# Designing a minibinder against a META domain-containing protein

The target is a META domain-containing protein from Cytophagales.

Target sequence: MLQPIGCKANSTFEGTWKLNAYQNLSDGTLQPDPDPDGHGVVLSFAEDGKSVSFKGHTVANAVSGSFIKDGSCNLANSVFGGTKVGEPTQWSNKVWSAMNSVVSYGQNEESLFIYFNDRTEVMIFSKVK

Starting binder sequence: RRRRRRRRALIRRFRLDGDGEYVYEYYDDDDDDFDDDFDDLSVFVFVTDKTNGEEYVFMFLVDNFDEDDLIDFIRRFIREFLRRR

Predicted complex (target, then binder):
Amino acid sequence: MLQPIGCKANSTFEGTWKLNAYQNLSDGTLQPDPDPDGHGVVLSFAEDGKSVSFKGHTVANAVSGSFIKDGSCNLANSVFGGTKVGEPTQWSNKVWSAMNSVVSYGQNEESLFIYFNDRTEVMIFSKVK
Amino acid sequence: RRRRRRRRALIRRFRLDGDGEYVYEYYDDDDDDFDDDFDDLSVFVFVTDKTNGEEYVFMFLVDNFDEDDLIDFIRRFIREFLRRR
Repeated sequence: MLQPIGCKANSTFEGTWKLNAYQNLSDGTLQPDPDPDGHGVVLSFAEDGKSVSFKGHTVANAVSGSFIKDGSCNLANSVFGGTKVGEPTQWSNKVWSAMNSVVSYGQNEESLFIYFNDRTEVMIFSKVK
Repeated sequence: RRRRRRRRALIRRFRLDGDGEYVYEYYDDDDDDFDDDFDDLSVFVFVTDKTNGEEYVFMFLVDNFDEDDLIDFIRRFIREFLRRR
């Protein structure tokens, strides 16, 4: 089971990140990308003070959005949206509901964690070179 | 039917060519609007570009806001998104 990481003073969204998996935090169950070598879900983030903006794609859609950082690695406001093409898998479709319920984030050297659904689940991203 | 601090859902339809159609939905307030400053709001915005038929959807999750300020924020966000796409 991956343990949630705490807020670090210099945690940052900056860069381009690919979604590897969702994880249920009550039992540790992972839902990895069923096509890990495919197009995937990739987001590029830029920060300006407390504002975090991003753009990228899901498997089927061009997307963009934003978060507002609210101390202690909380996220206060969020926007997520894009084109309305049907996602080809449930895994790819889930990012839409996940992004509508984000609450906090965390980071270690290899991964960005975006917690959602009352912090019961997490999106686990890795950095893209 | 359990009630606590409620998240309102507002659905809006926005057309790129300036023809607006707003579709919105509220949930009933379960603690009698006791403290609107702490309510979260989920706003779903549908955008149609009538020049090419493309459709977009955006989900805004915001707290503690004035409705007019929210509408202005949504318009700015959508305009910027369409400019940069």

All structures and binding effects here are computed by a model, not measured.

## The binder's fourth strand and helix end

What happens with Phe58Leu, in the binder's fourth strand?

Result: The replacement is predicted to destabilize the complex severely. Phe58 lies against the target's Gly81, whereas the leucine variant has no reliable modelled pose. Glycine leaves the target's backbone exposed, and a flat ring probably covers it better than a branched side chain. Phe58 stays.

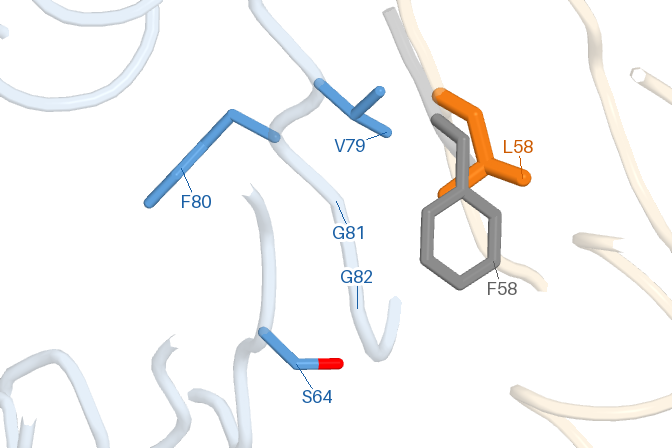
Phe58Leu near target Val79 to Gly82, with the variant laid onto the earlier pose, the old side chain gray, the new one orange and target residues blue. Dashes in these pictures mark polar contacts in a single prediction; the description keeps to bonds found in a majority of the models.

How does Tyr56Phe, in the same strand, fare?

Result: Binding is predicted to strengthen, making this the best design so far. Either ring rests on the target's Gly82 and Thr83, so tyrosine's hydroxyl seems unnecessary. Elsewhere, the binder's Phe58 now reaches Gly82 and its Phe44 touches target Asn100, suggesting a somewhat closer fit.

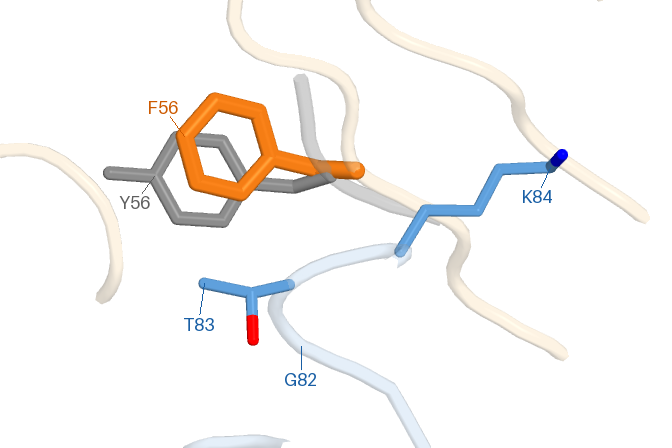
Tyr56Phe beside target Gly82, Thr83 and Lys84.

What does Arg84Asp do near the end of the binder's helix?

Result: It is predicted to stabilize the complex and is carried forward with Phe56. The arginine holds a positive charge close to the target's Lys55, also positive, while aspartate forms a salt bridge with it. Turning repulsion into attraction likely explains the gain, which comes even though the binder's Phe44 loses touch with Asn100.

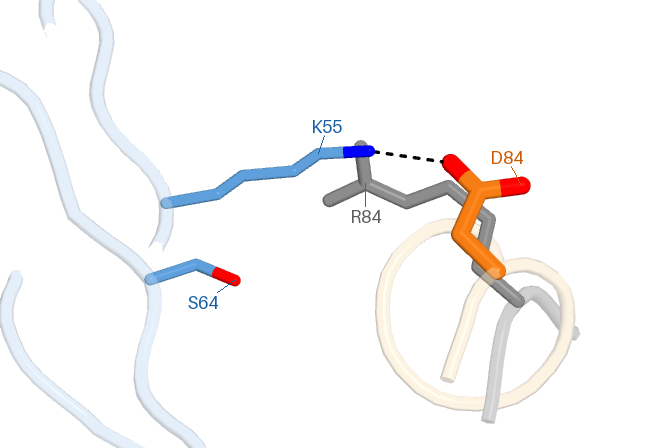
Arg84Asp with target Lys55 and Ser64.

## The middle of the fourth strand

What if the binder's strand receives Phe58Gln?

Result: The variant is predicted to weaken binding sharply. Phe58 covers the target's Gly81 and Gly82, and with glutamine the model finds no convincing arrangement of the pair. Neither a polar nor an aliphatic side chain substitutes for the ring, which points to a need for a broad, flat surface here. Phe58 is retained.

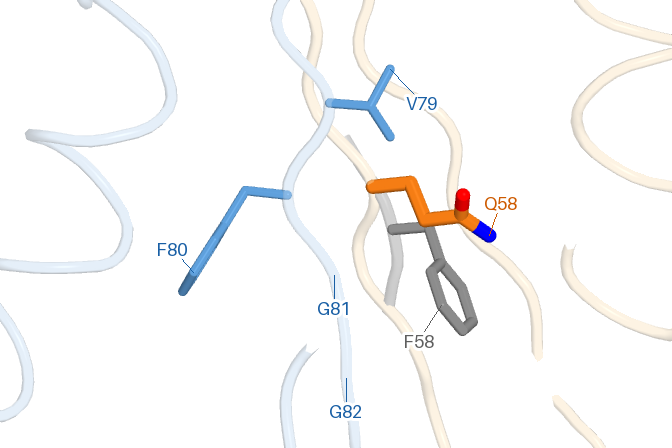
Phe58Gln alongside target Val79, Phe80, Gly81 and Gly82.

How does its neighbor respond to Val57Ser?

Result: A large destabilization of the complex is predicted, so Val57 stays. The valine makes a backbone hydrogen bond with the target's Gly82 and nestles against Lys84 and Trp96. The serine variant cannot be placed with confidence. Serine could offer the same backbone bond, so the likely losses are valine's nonpolar bulk and its preference for strand geometry.

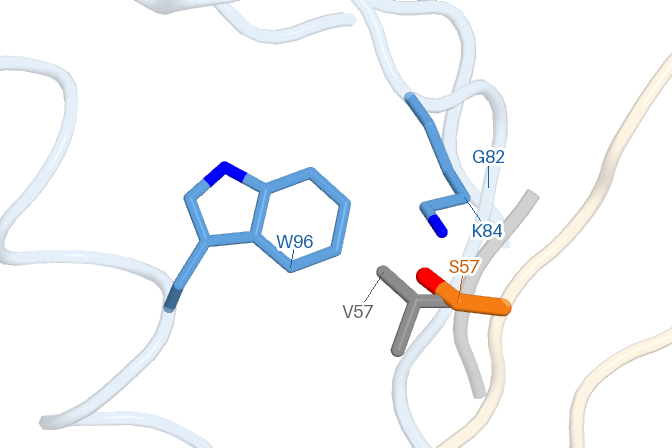
Val57Ser with target Gly82, Lys84 and Trp96.

What follows from Phe60Met, further along the strand?

Result: Predicted binding weakens, and the variant is set aside. Both side chains touch the target's Val79, but flexible methionine may cover it less well than a rigid ring. The binder's Met59 also loses its packing against target Phe80, and Asp84 its salt bridge to Lys55. A salt bridge gained between binder Glu55 and target Lys84 apparently does not compensate.

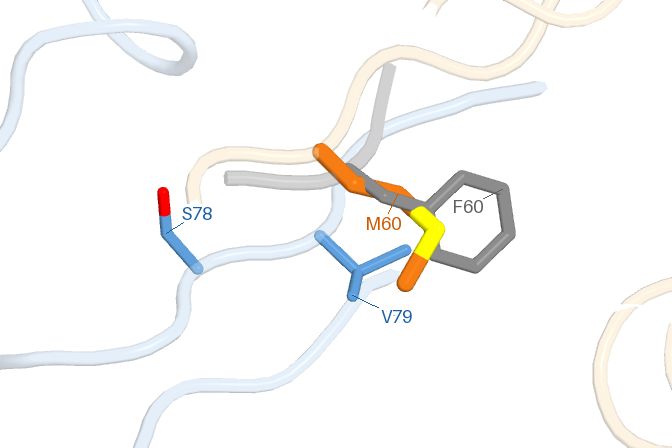
Phe60Met near target Ser78 and Val79.

## The helix tip and the loops

What is the effect of Arg83Glu in the binder's helix?

Result: This replacement is predicted to strengthen binding, and it joins Phe56 and Asp84 in the best design so far. Neither arginine nor glutamate keeps a steady contact with the target, so contacts do not explain the gain. One possibility is that a more negative helix end suits the surroundings of the target's Lys55.

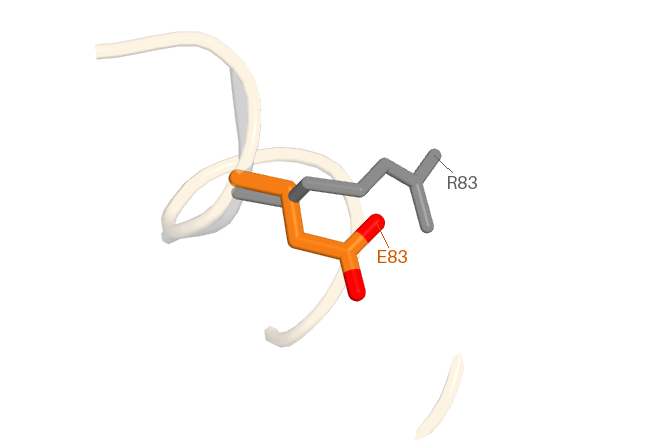
Arg83Glu, with no target residue close enough to draw.

What about Thr51Ala, in a binder loop?

Result: The complex is predicted to be destabilized, and Thr51 remains. Neither residue touches the target consistently, but the binder's Phe77 loses its contact with target Ser64. The loop may help position other parts of the binder, though that link is uncertain.

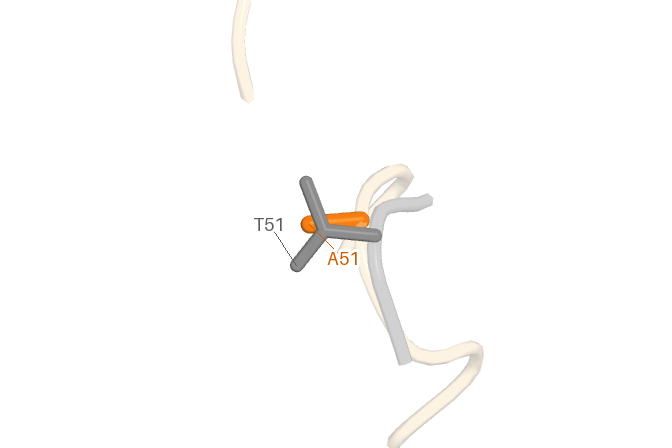
Thr51Ala, with no target residue near enough to show.

How does Phe34Asp, in another binder loop, turn out?

Result: Weaker binding is predicted, so Phe34 is kept. The position has no lasting target contact before or after, leaving the result unexplained. Adding a further negative charge to an already acidic stretch could disturb the binder's own structure.

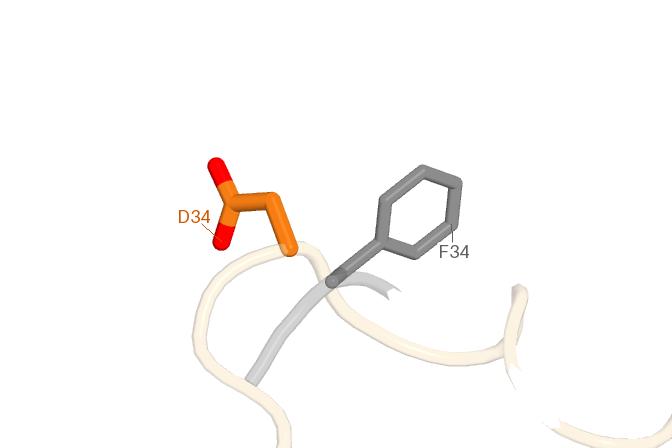
Phe34Asp, with the old binder laid onto the new pose and no target residue in range.

## The strand's end, the helix face and an acidic loop

What happens when Leu61Pro enters the binder's fourth strand?

Result: It is predicted to weaken binding greatly and is dropped. Leu61 forms a backbone hydrogen bond with the target's Ser78. Proline leans against Asn77 and Ser78 without that bond, and the binder's Asp63 loses its hydrogen bond to Asn77 too. Proline has no amide hydrogen and fits strands poorly, so it probably loosens this end of the pairing.

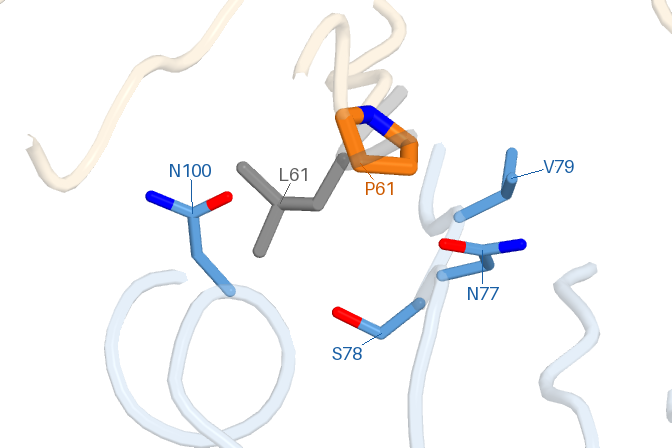
Leu61Pro with target Asn77, Ser78, Val79 and Asn100.

Where does Asp63Leu, at the end of that strand, lead?

Result: The model predicts a strongly destabilized complex, and Asp63 stays. Aspartate takes part in a hydrogen bond with the target's Asn77 that involves the backbone. With leucine, the binder adopts a different pose, in which Leu63 bonds backbone to backbone with Ser78 and touches Ser78 and Asn100. Since Ser78 normally pairs with the binder's Leu61, the strands seem to have slipped out of alignment.

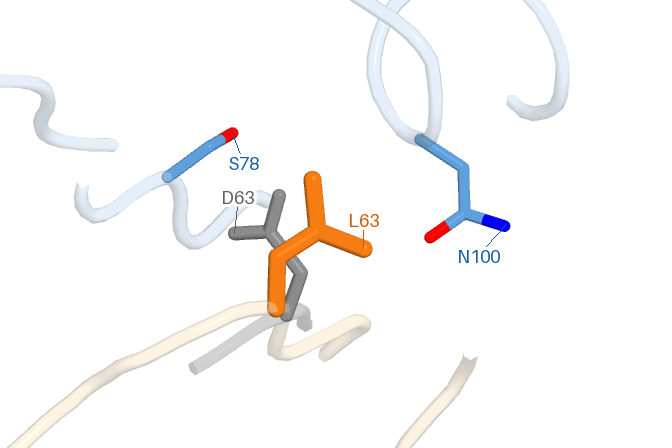
Asp63Leu near target Ser78 and Asn100, with the old binder laid onto the new pose.

How does the binder's helix take Phe81Ile?

Result: Binding is predicted to weaken substantially, so Phe81 is retained. In the best design so far, its ring spans the target's Ala62, Val63, Ser64 and Gly82, bridging neighboring strands. Isoleucine reaches only Ser64. It is hydrophobic too, but appears too short and narrow to cover this patch.

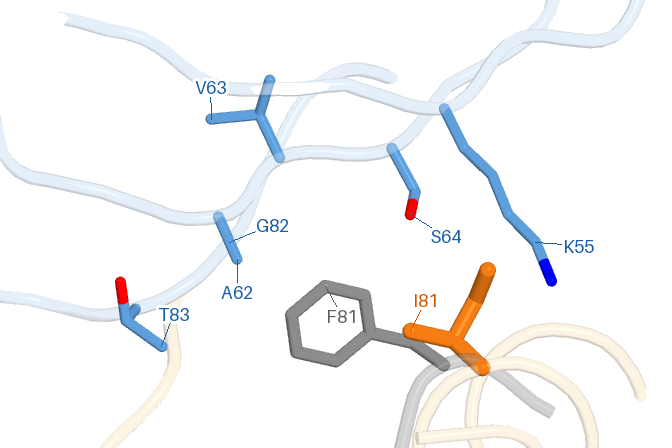
Phe81Ile with target Ala62, Val63, Ser64 and Gly82 among the residues drawn.

What does Asp29Gln do in the binder's acidic loop?

Result: The replacement is predicted to destabilize the complex and is not adopted. Neither side chain makes a persistent contact with the target, so the interface offers no direct explanation. An effect on loop shape or overall charge is possible.

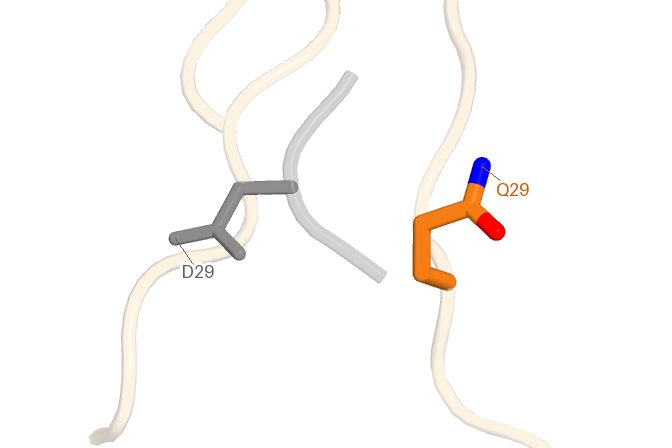
Asp29Gln, with the old binder laid onto the new pose and no target residue nearby.

## Along the pairing strand

What comes of Phe56Pro in the binder's fourth strand?

Result: A steep weakening of binding is predicted, and Phe56 stays. The ring lies on the target's Gly82 and Thr83, whereas proline touches Lys84 in a shifted pose. The binder's Glu55 loses its backbone bond and packing with Lys84. Val57 switches its backbone bond from Gly82 to Lys84, Met59 now bonds with Gly82, and Phe58 meets Thr83. The strand has in effect slid by two residues, plausibly because proline both removes the ring and distorts the backbone.

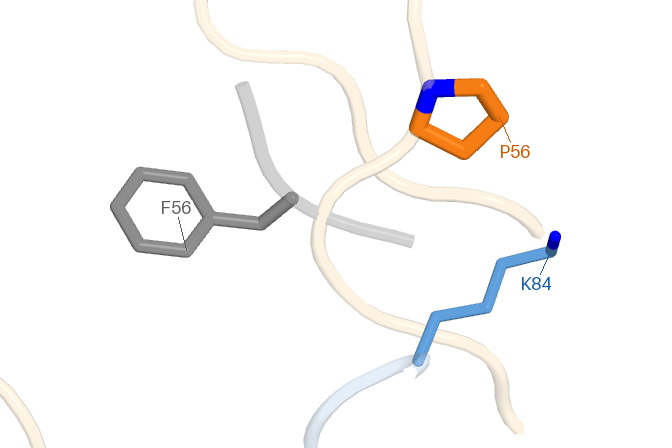
Phe56Pro beside target Lys84, with the old binder laid onto the new pose.

And what about Phe56Leu at the same position?

Result: This variant is also predicted to destabilize the complex markedly and is discarded. Leucine still touches the target's Gly82 and Thr83, so the identity of its partners does not explain the drop. Taken together, tyrosine, phenylalanine, proline and leucine suggest that this site favors a flat aromatic face, preferably without the hydroxyl.

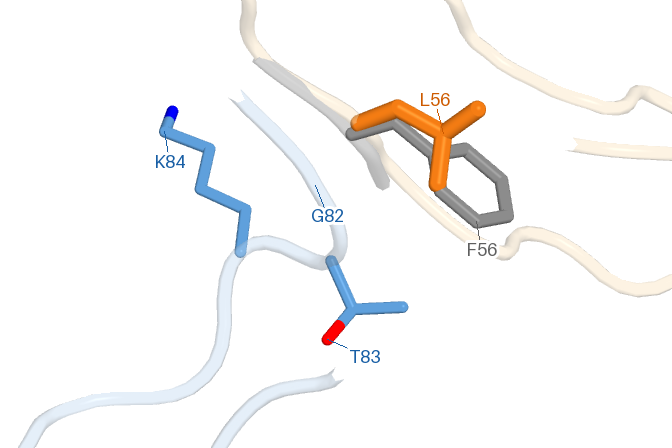
Phe56Leu with target Gly82, Thr83 and Lys84.

What is the effect of Glu54Gln, near the start of the strand?

Result: Predicted binding is essentially unchanged, and the design keeps Glu54. Both side chains only graze the target's Thr83. They are similar in size, and the negative charge seems to matter little at this fringe of the interface.

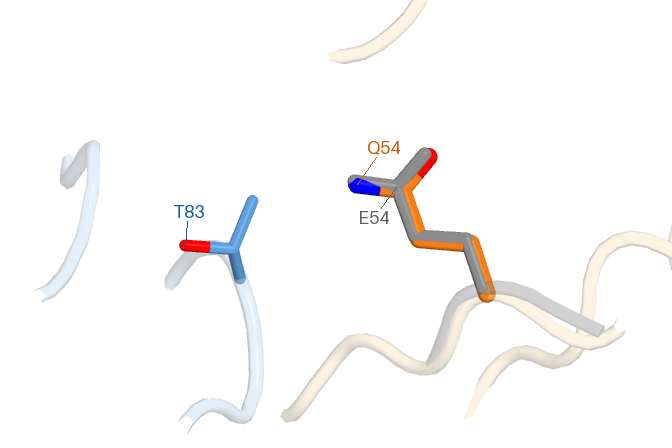
Glu54Gln near target Thr83.

How does Leu61Gly fare in the same strand?

Result: The replacement is predicted to weaken binding considerably, so Leu61 remains. Glycine preserves the backbone hydrogen bond with the target's Ser78, so that bond alone is not enough. Glycine is very flexible and proline is kinked, and their shared outcome suggests that position 61 needs a residue that holds a regular strand shape.

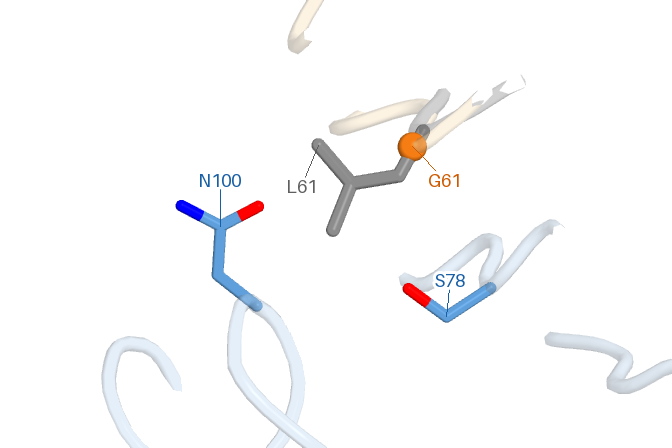
Leu61Gly with target Ser78 and Asn100.

## What the target wants from a binder

The best design overall carries Tyr56Phe, Arg83Glu and Arg84Asp. It is predicted to bind much more strongly than the starting design, and its modelled interface is confident.

Final binder sequence: RRRRRRRRALIRRFRLDGDGEYVYEYYDDDDDDFDDDFDDLSVFVFVTDKTNGEEFVFMFLVDNFDEDDLIDFIRRFIREFLEDR

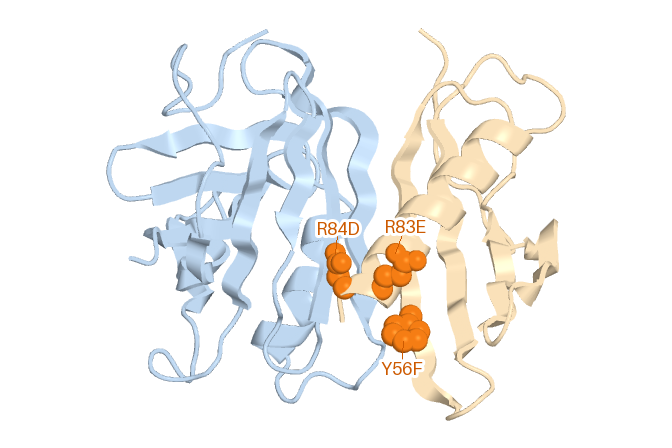
The whole final complex, with the target pale blue, the binder pale orange and the side chains that differ from the start as orange spheres.

The predictions favor a binder that lays a regular strand along the target's Asn77 to Lys84. The binder's Glu55, Val57, Met59 and Leu61 pair through their backbones with target Lys84, Gly82, Phe80 and Ser78, respectively, and Asp63 secures the end at Asn77. Position 57 appears to need a nonpolar, strand-forming side chain against target Lys84 and Trp96.

Aromatic rings are favored over the target's small residues. The binder's Phe56 and Phe58 cover the stretch from Gly81 to Thr83, while Phe60 rests on Val79. From the helix, Phe73 and Phe77 also meet Val79, and Phe81 spans Ala62 to Ser64 and Gly82. At the helix end, acidic side chains are preferred to arginine at binder positions 83 and 84, the latter pairing with target Lys55.

The predictions argue against nonaromatic side chains at binder positions 56, 58, 60 and 81, proline or glycine in the pairing strand, serine at 57, leucine at 63 and a positive charge facing target Lys55. They also call for care in the loops, where replacing the binder's Asp29, Phe34 or Thr51 weakens predicted binding even without a steady contact to the target.